# Side-chain recognition of a Streptomyces DUF4145 domain-containing protein

The target is a DUF4145 domain-containing protein from Streptomyces: MKLPDSCPAPVKDRVQDAARVIWADAGSAANRLRSAIEELLTAQKIPRTKLVTRRGPAQVKRRLRLSTQARIEILRSKESEAADLLEAVKWIGNSGSHEGSVTVEDVLNGVVLLEHALHTLYDRRAKDLAKIAKQINNRKGPVRDPKEKTGKR

The starting minibinder: MSRFSSSDSGADRRSFTLLERMLEFLEFSLEFVEQNSKVNKAQIRAALAQMRAFLKKIMNKSSPRALKDPEFQALLRRVRELLDALERYAS

Structure prediction before any mutation:
């Protein structure tokens, strides 16, 4: 598996766990991919809980656990491509918990999607290109410098 | 015009990538299976059937040029060798 050099060790460990168990139980392998997502979100500093104020006269604050989907939504505000990929891996991983319908193909596709998400998050070249794309999208046109040329056709 | 591109090359790149991941996954997981005598052989045979079906899908989506590519053929051969070895273990 070609994981980026800066891939967090807990994430790598969970992907290797999936490879170890896939021939015995594809559902268990899919669950390991779900665990890899949780480790990745933690490595990306996405909180596991949030404070909420309960409605009522006391206005009590309490700490609630965030779902994996809620954590992915927090990531999406800054890393939309990675979040889309992680959501897809999450659905594969959740299938492994409820039903024996997960196949070896599903797990392998999940690994490919997760590998791509890791490259999006940890590949310096991809991050530089994403920054350029965001600049182009924000100004709705090419990034300009003093020597800009325009062609008409 | 240099705008023409073949959709075969995109599909072939995906097939090559999937085959590489399949090989790497097989190599990594095979050590575990061979070292663990409690692995259920019937489960291994079921997983082998799924993997061979997936390999057929990869080949069916690959162009004739890709199927004749020596590097692609080498990957296919290595994958088949590992699948055959695992099948003998699980027989």
């Amino acid at each position: 598996m070609k994981l980026p050099d800066s891939c967090p060790a807990p994430v790598k460990d969970r992907v290797q766990d999936a490879a170890r168990v896939i021939w015995a139980d594809a559902g268990s392998a899919a669950n390991r991919l779900r665990s890899a997502i949780e480790e990745l979100l933690t490595a990306q500093k996405i909180p596991r809980t949030k404070l909420v104020t309960r409605r009522g006269p006391a206005q009590v604050k309490r700490r609630l656990r965030l779902s994996t989907q809620a954590r992915i939504e927090i990531l999406r505000s800054k890393e939309s491509e990675a979040a889309d990929l992680l959501e897809a891996v999450k659905w594969i991983g959740n299938s492994g918990s409820h039903e024996g319908s997960v196949t070896v193909e599903d797990v392998l596709n999940g690994v490919v999607l997760l590998e791509h998400a890791l490259h999006t998050l940890y590949d310096r070249r991809a991050k530089d290109l994403a920054k350029i794309a965001k600049q182009i999208n924000n100004r709705k046109g090419p990034v300009r410098d003093p020597k800009e040329k325009t062609g008409k056709r | 015009m240099s705008r023409f591109s073949s959709s075969d090359s995109g599909a072939d790149r995906r097939s090559f990538t999937l085959l590489e991941r399949m090989l790497e996954f097989l190599e990594f997981s095979l050590e575990f299976v061979e070292q663990n005598s409690k692995v259920n052989k019937a489960q291994i045979r079921a997983a082998l059937a799924q993997m061979r079906a997936f390999l057929k899908k990869i080949m069916n989506k690959s162009s004739p040029r890709a199927l004749k590519d020596p590097e692609f053929q080498a990957l296919l051969r290595r994958v088949r060798e590992l699948l055959d070895a695992l099948e003998r273990y699980a027989s």

All structures and binding effects described here were predicted by computation, and none was measured.

## Variant 1: Leu26→Phe

Leu26, in the binder's first helix, rested against target Trp23. The change to Phe was predicted to be neutral, and the starting design remained the incumbent. The new ring also lay against Trp23, suggesting that an aromatic partner here offered nothing beyond what leucine supplied.

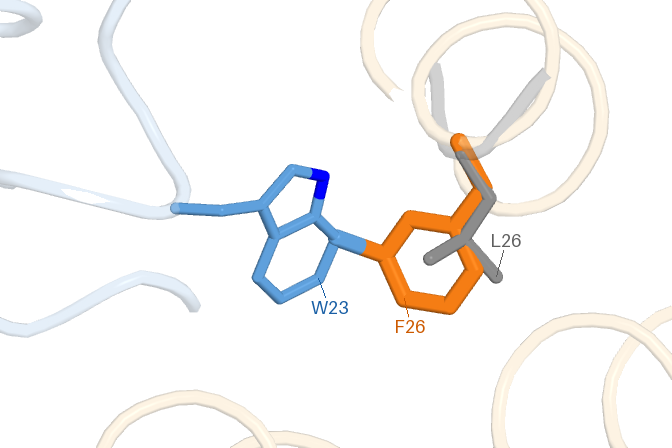
Leu26→Phe beside Trp23, with the old side chain gray, the new one orange and target residues blue. The close-ups each come from a single predicted structure, whose polar contacts are dashed; the text goes by what most predictions agree on, which may be fewer bonds.

## Variant 2: Phe54→Met

In the binder's second helix, Phe54 lay against target Glu105 and Leu108. Methionine was predicted to be deleterious and was not kept. No reliable binding pose emerged, so its contacts could not be read. A flexible chain may have been a poor substitute for a broad, rigid ring.

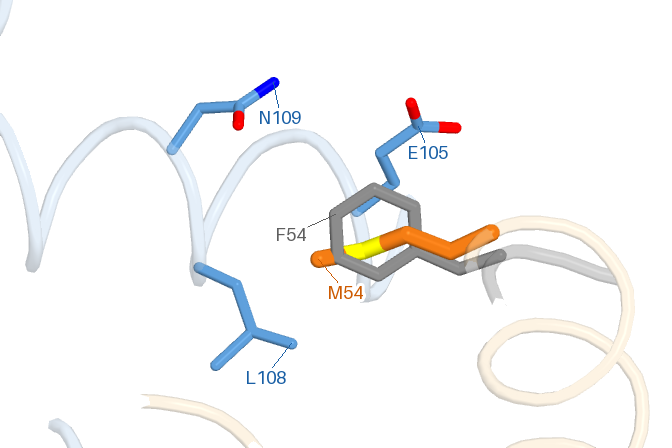
Phe54→Met with target Glu105, Leu108 and Asn109.

## Variant 3: Phe32→Asp

Phe32 of the first helix leaned on target Arg20. The Asp variant outperformed the incumbent in silico and replaced it. Asp32 only grazed Arg20, while binder Ser29 gained a hydrogen bond to the backbone of target Ala19. A negative charge near the arginine probably suited this site, although no salt bridge appeared in this model.

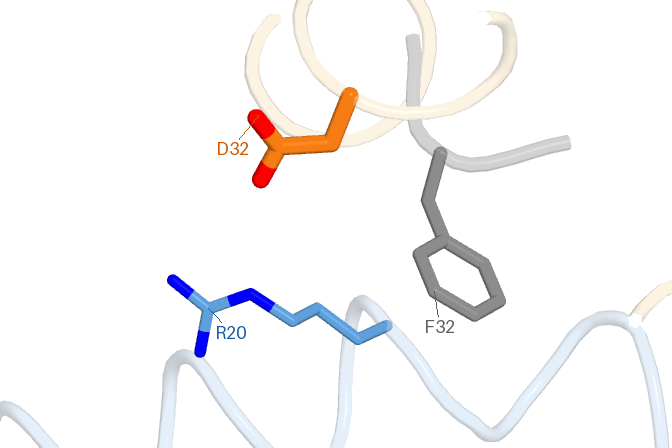
Phe32→Asp beside target Arg20.

## Variant 4: Ser29→Leu

Ser29, in the first helix, hydrogen-bonded to target Trp23 and the Ala19 backbone. Leucine was expected to reduce affinity and was set aside. It found no stable partner, the binder shifted, and contacts with target Trp23, Val112 and Glu115 were lost at other positions. The larger side chain probably did not fit where serine had.

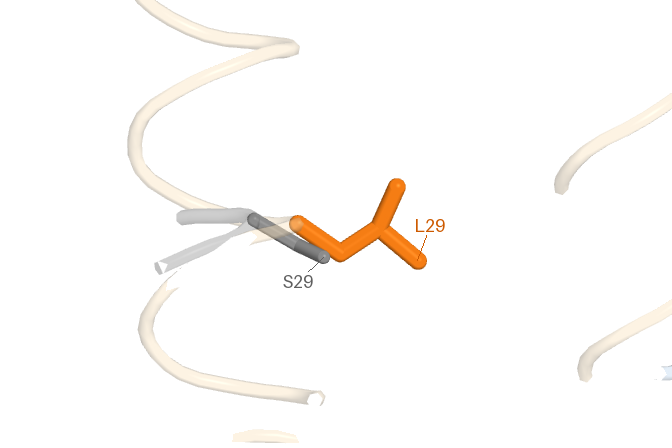
Ser29→Leu, with the old binder superimposed on the new pose and no target residue near enough to draw.

## Variant 5: Ala47→Asp

Ala47 of the second helix sat against target Trp23. Aspartate brought a predicted loss, leaving the incumbent in place. The complex could not be modelled with confidence. Pressing a carboxylate against the indole ring would plausibly cost both space and hydration.

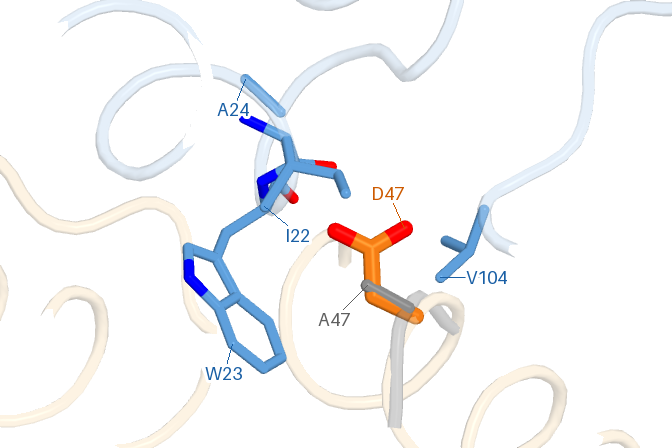
Ala47→Asp superimposed on the earlier pose, with target Ile22, Trp23, Ala24 and Val104.

## Variant 6: Met22→Ala

Binder Met22, in the first helix, made only glancing contact with target Leu108. Alanine was predicted to be beneficial, and this variant became the incumbent. Ala22 and binder Gln50 now met target Trp23, and binder Leu18 reached target Glu105 and Leu108, although Ser29 lost its hydrogen bonds. Removing bulk may have let the surrounding residues settle closer to the target.

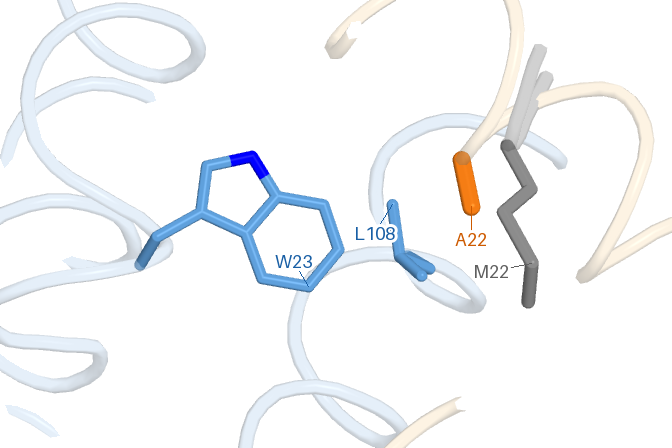
Met22→Ala with target Trp23 and Leu108.

## Variant 7: Arg21→Asn

Arg21 of the first helix lay along target Val112 and Glu115, forming a salt bridge with the latter. The Asn variant was far inferior by the score and was discarded. Asn21 touched only Val112, and binder Thr17, Leu18 and Ala22 each lost contact with a partner. A short polar side chain probably left too much of this surface uncovered.

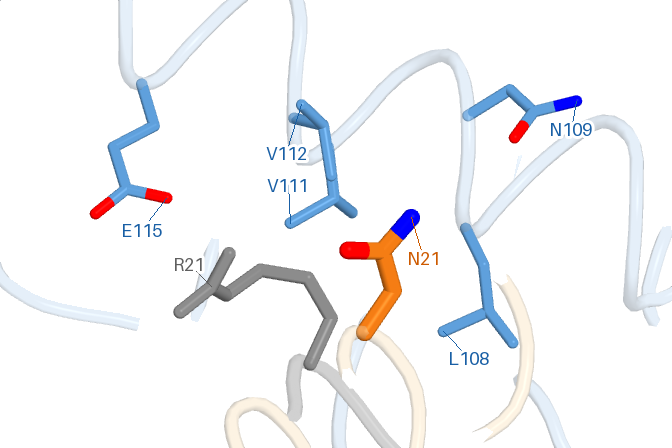
Arg21→Asn with target Val111, Val112 and Glu115 among its neighbours.

## Variant 8: Phe54→Tyr

In the incumbent, Phe54 covered target Trp23, Val104, Glu105 and Leu108. Tyrosine underperformed in silico and was not adopted. It retained only Glu105 and Leu108, while binder Ala22 and Gln50 also lost touch with Trp23. The added hydroxyl may have been hard to accommodate on this largely nonpolar patch.

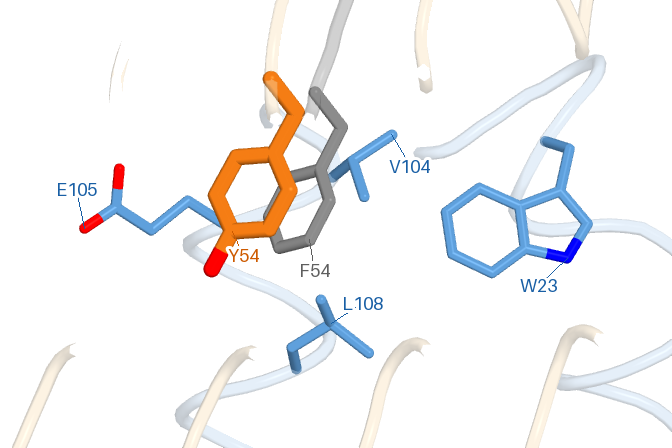
Phe54→Tyr with target Trp23, Val104, Glu105 and Leu108.

## Variant 9: Phe25→Trp

From the first helix, Phe25 occupied a hydrophobic site formed by target Met1, Val15, Ala19, Ile22, Leu108 and Val111. The change to Trp was predicted to be deleterious, so Phe stayed. The indole exchanged Val15 for Ala18 and kept the other partners. These similar contacts did not explain the loss, though the larger ring may have fitted less comfortably.

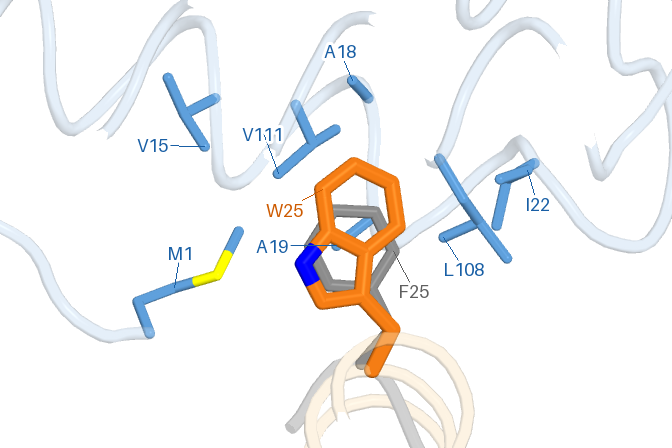
Phe25→Trp among target Met1, Val15, Ala18, Ala19, Ile22, Leu108 and Val111.

## Variant 10: Phe25→Val

Valine was next placed in the same site, replacing the ring between target Ala19, Ile22, Leu108 and their neighbours. A large predicted loss followed, and the incumbent stood. The model gave no dependable pose. Valine is hydrophobic, but it was probably too short to fill the site, and its branching also suits helices poorly.

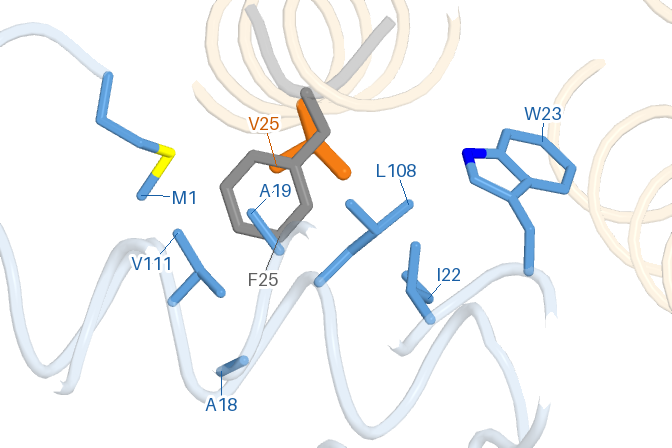
Phe25→Val with nearby target residues, including Ala19, Ile22, Leu108 and Val111.

## Variant 11: Gln50→Asn

Gln50, in the second helix, rested on target Trp23. Shortening it to Asn was expected to enhance affinity, and the change was carried forward. Asn50 formed a hydrogen bond to the Trp23 backbone. With one methylene fewer, the amide was apparently better placed to meet the main chain.

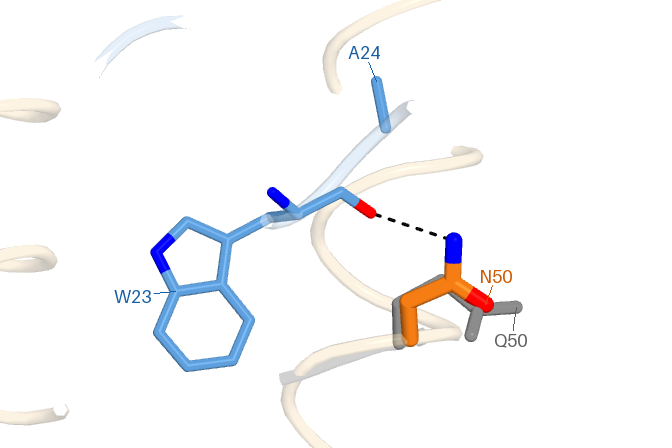
Gln50→Asn beside target Trp23 and Ala24.

## Variant 12: Arg21→Phe

Arg21 still touched target Val112 and paired with Glu115, but it also lay near the like charge of target Lys2. Phenylalanine proved neutral in the prediction, and Arg was retained. The ring contacted Val111, Val112 and Glu115. Nonpolar coverage and relief from repulsion may have offset the missing salt bridge, which implied that charge was not essential here.

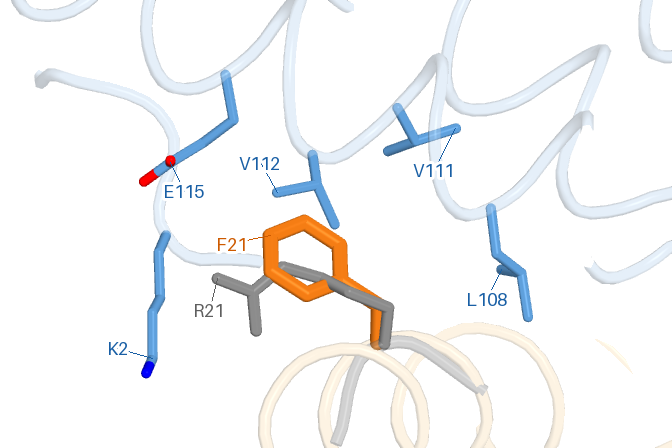
Arg21→Phe with target Lys2, Leu108, Val111, Val112 and Glu115.

## Variant 13: Leu26→Ala

Binder Leu26 remained in contact with target Trp23. The Ala variant was about level by the score, so the incumbent was unchanged. Ala26 scarcely reached the indole. Since neither enlarging nor trimming this side chain mattered much, its contact probably contributed little.

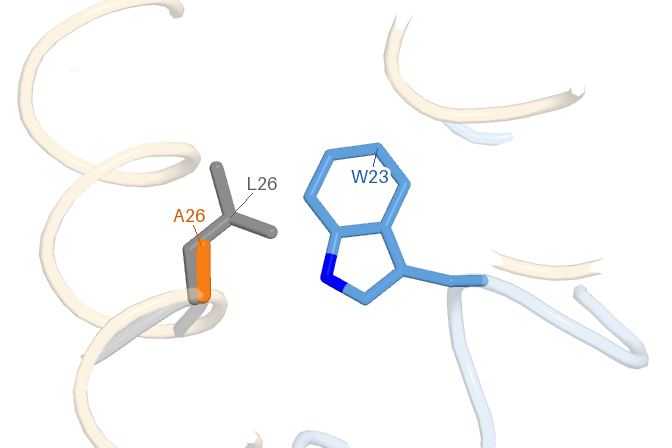
Leu26→Ala beside target Trp23.

## Variant 14: Glu24→Ile

Glu24 of the first helix touched target Met1 and sat close to the like-charged target Glu115. Isoleucine was inferior by the score and was dropped. It kept the Met1 contact, but binder Asp32 drew away from target Arg20. Removing the apparent repulsion was thus not enough, and the local contacts offered no clear cause for the loss.

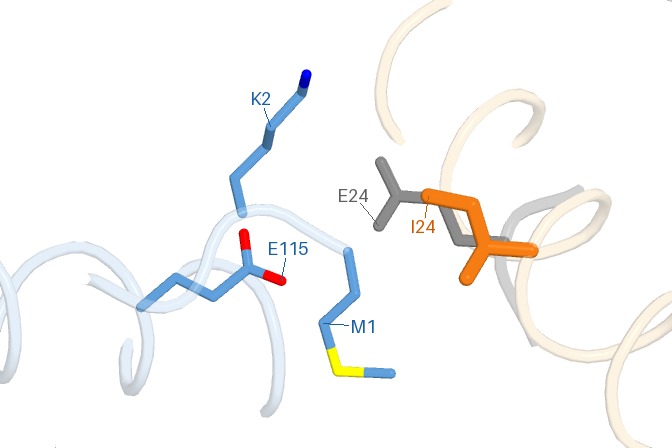
Glu24→Ile with target Met1, Lys2 and Glu115.

## Variant 15: Leu18→Arg

Leu18, in the first helix, nestled against target Glu105, Leu108 and Asn109. Arginine was expected to reduce affinity sharply and was rejected. It formed a salt bridge with Glu105 but left Leu108 and Asn109. Binder Arg21 also lost its bridge to Glu115, and Phe25 its contact with Ile22. The new ion pair, even with hydrogen bonds gained elsewhere, apparently could not repay the disturbed packing.

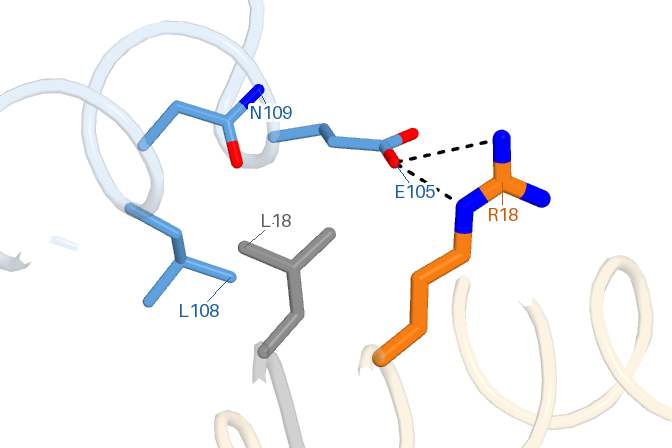
Leu18→Arg with target Glu105, Leu108 and Asn109.

## Variant 16: Phe25→Met

Phe25 was in contact with target Met1, Ala19, Ile22, Leu108 and Val111. Methionine gave a predicted loss and was not retained. It held Ala19, Ile22 and Val111 but missed Met1 and Leu108. Taken with Trp and Val, this suggested that the site selected for the size and shape of a phenyl ring as well as for hydrophobicity.

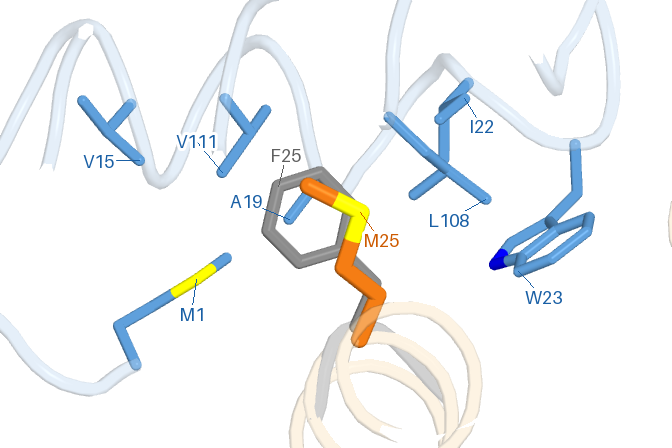
Phe25→Met among target residues including Met1, Ala19, Ile22, Leu108 and Val111.

## Variant 17: Arg21→Trp

Arg21 lay over target Val112, between its salt-bridge partner Glu115 and the repelling Lys2. The Trp variant outperformed the incumbent in silico and took its place. The indole gave up Val112 but spread across Met1, Lys2, Leu3, Val111 and Glu115, while binder Glu24 gained contact with Lys2. Reaching the target's N-terminal residues probably gave Trp the advantage that Phe had lacked.

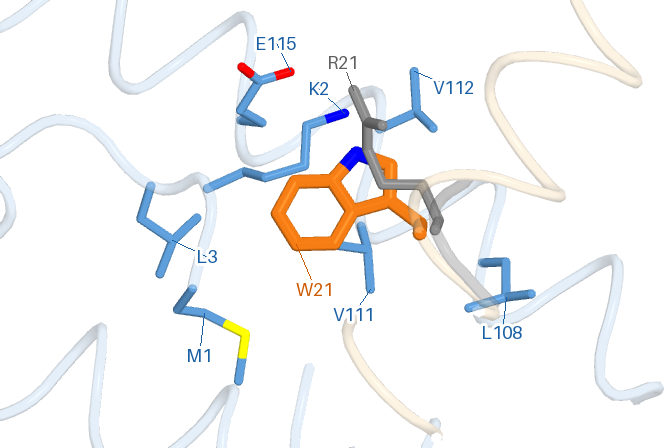
Arg21→Trp with target residues including Met1, Lys2, Leu3, Val111 and Glu115.

## Variant 18: Phe54→Val

Phe54 continued to span target Trp23, Val104, Glu105 and Leu108. Valine was predicted to be strongly deleterious, and the incumbent was kept. Only the Val104 contact survived, and binder Leu18 and Ser29 lost interactions with target Glu105 and Ala19, respectively. Valine presumably lacked the reach to cover this patch, where Met and Tyr had also fallen short of Phe.

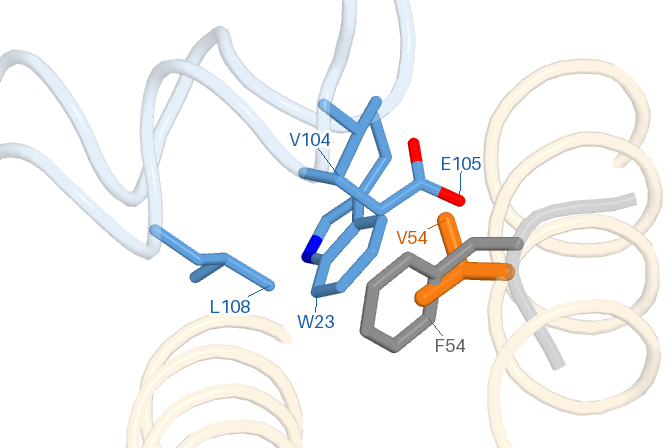
Phe54→Val with target Trp23, Val104, Glu105 and Leu108.

## The resulting design

The best design was variant 17, which combined Arg21→Trp, Met22→Ala, Phe32→Asp and Gln50→Asn. It was far superior to the starting design by the score, and its interface was predicted with confidence.

Its sequence: MSRFSSSDSGADRRSFTLLEWALEFLEFSLEDVEQNSKVNKAQIRAALANMRAFLKKIMNKSSPRALKDPEFQALLRRVRELLDALERYAS

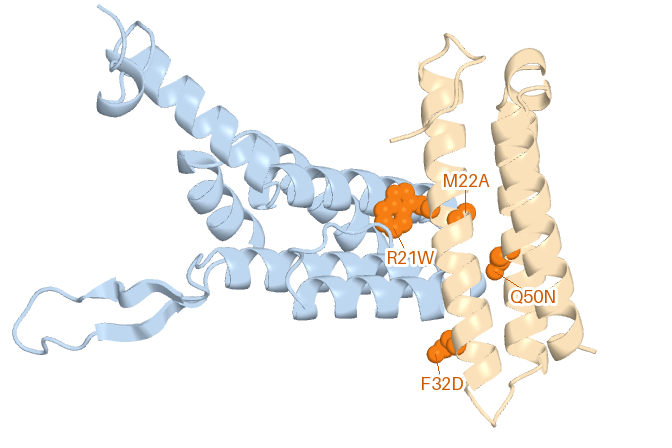
The whole final complex, with the target pale blue, the binder pale orange and the changed side chains as orange spheres.

## What the predictions favored

The predictions favored well-fitted hydrophobic side chains at the heart of the interface. Binder Phe25 filled the site around target Ala19, Ile22, Leu108 and Val111, while Phe54 spanned Trp23 to Leu108, and both surpassed every replacement tried. Leucine was preferred to arginine at binder position 18, beside target Leu108. Position 21 did best with a broad indole reaching the target's N-terminus.

Around target Trp23, compact residues were favored: Ala22, Ser29, Ala47 and an Asn50 that hydrogen-bonded to the backbone. Binder position 26 tolerated both small and large nonpolar side chains. Acidic residues were preferred at binder positions 24 and 32, and in the final model Asp32 formed a salt bridge with target Arg20.

The changes to avoid, by these predictions, were shrinking or enlarging the phenylalanines at 25 and 54, placing a short polar residue at 21, adding bulk at 29, putting aspartate against Trp23 at 47, and trading the packing of Leu18 for a salt bridge.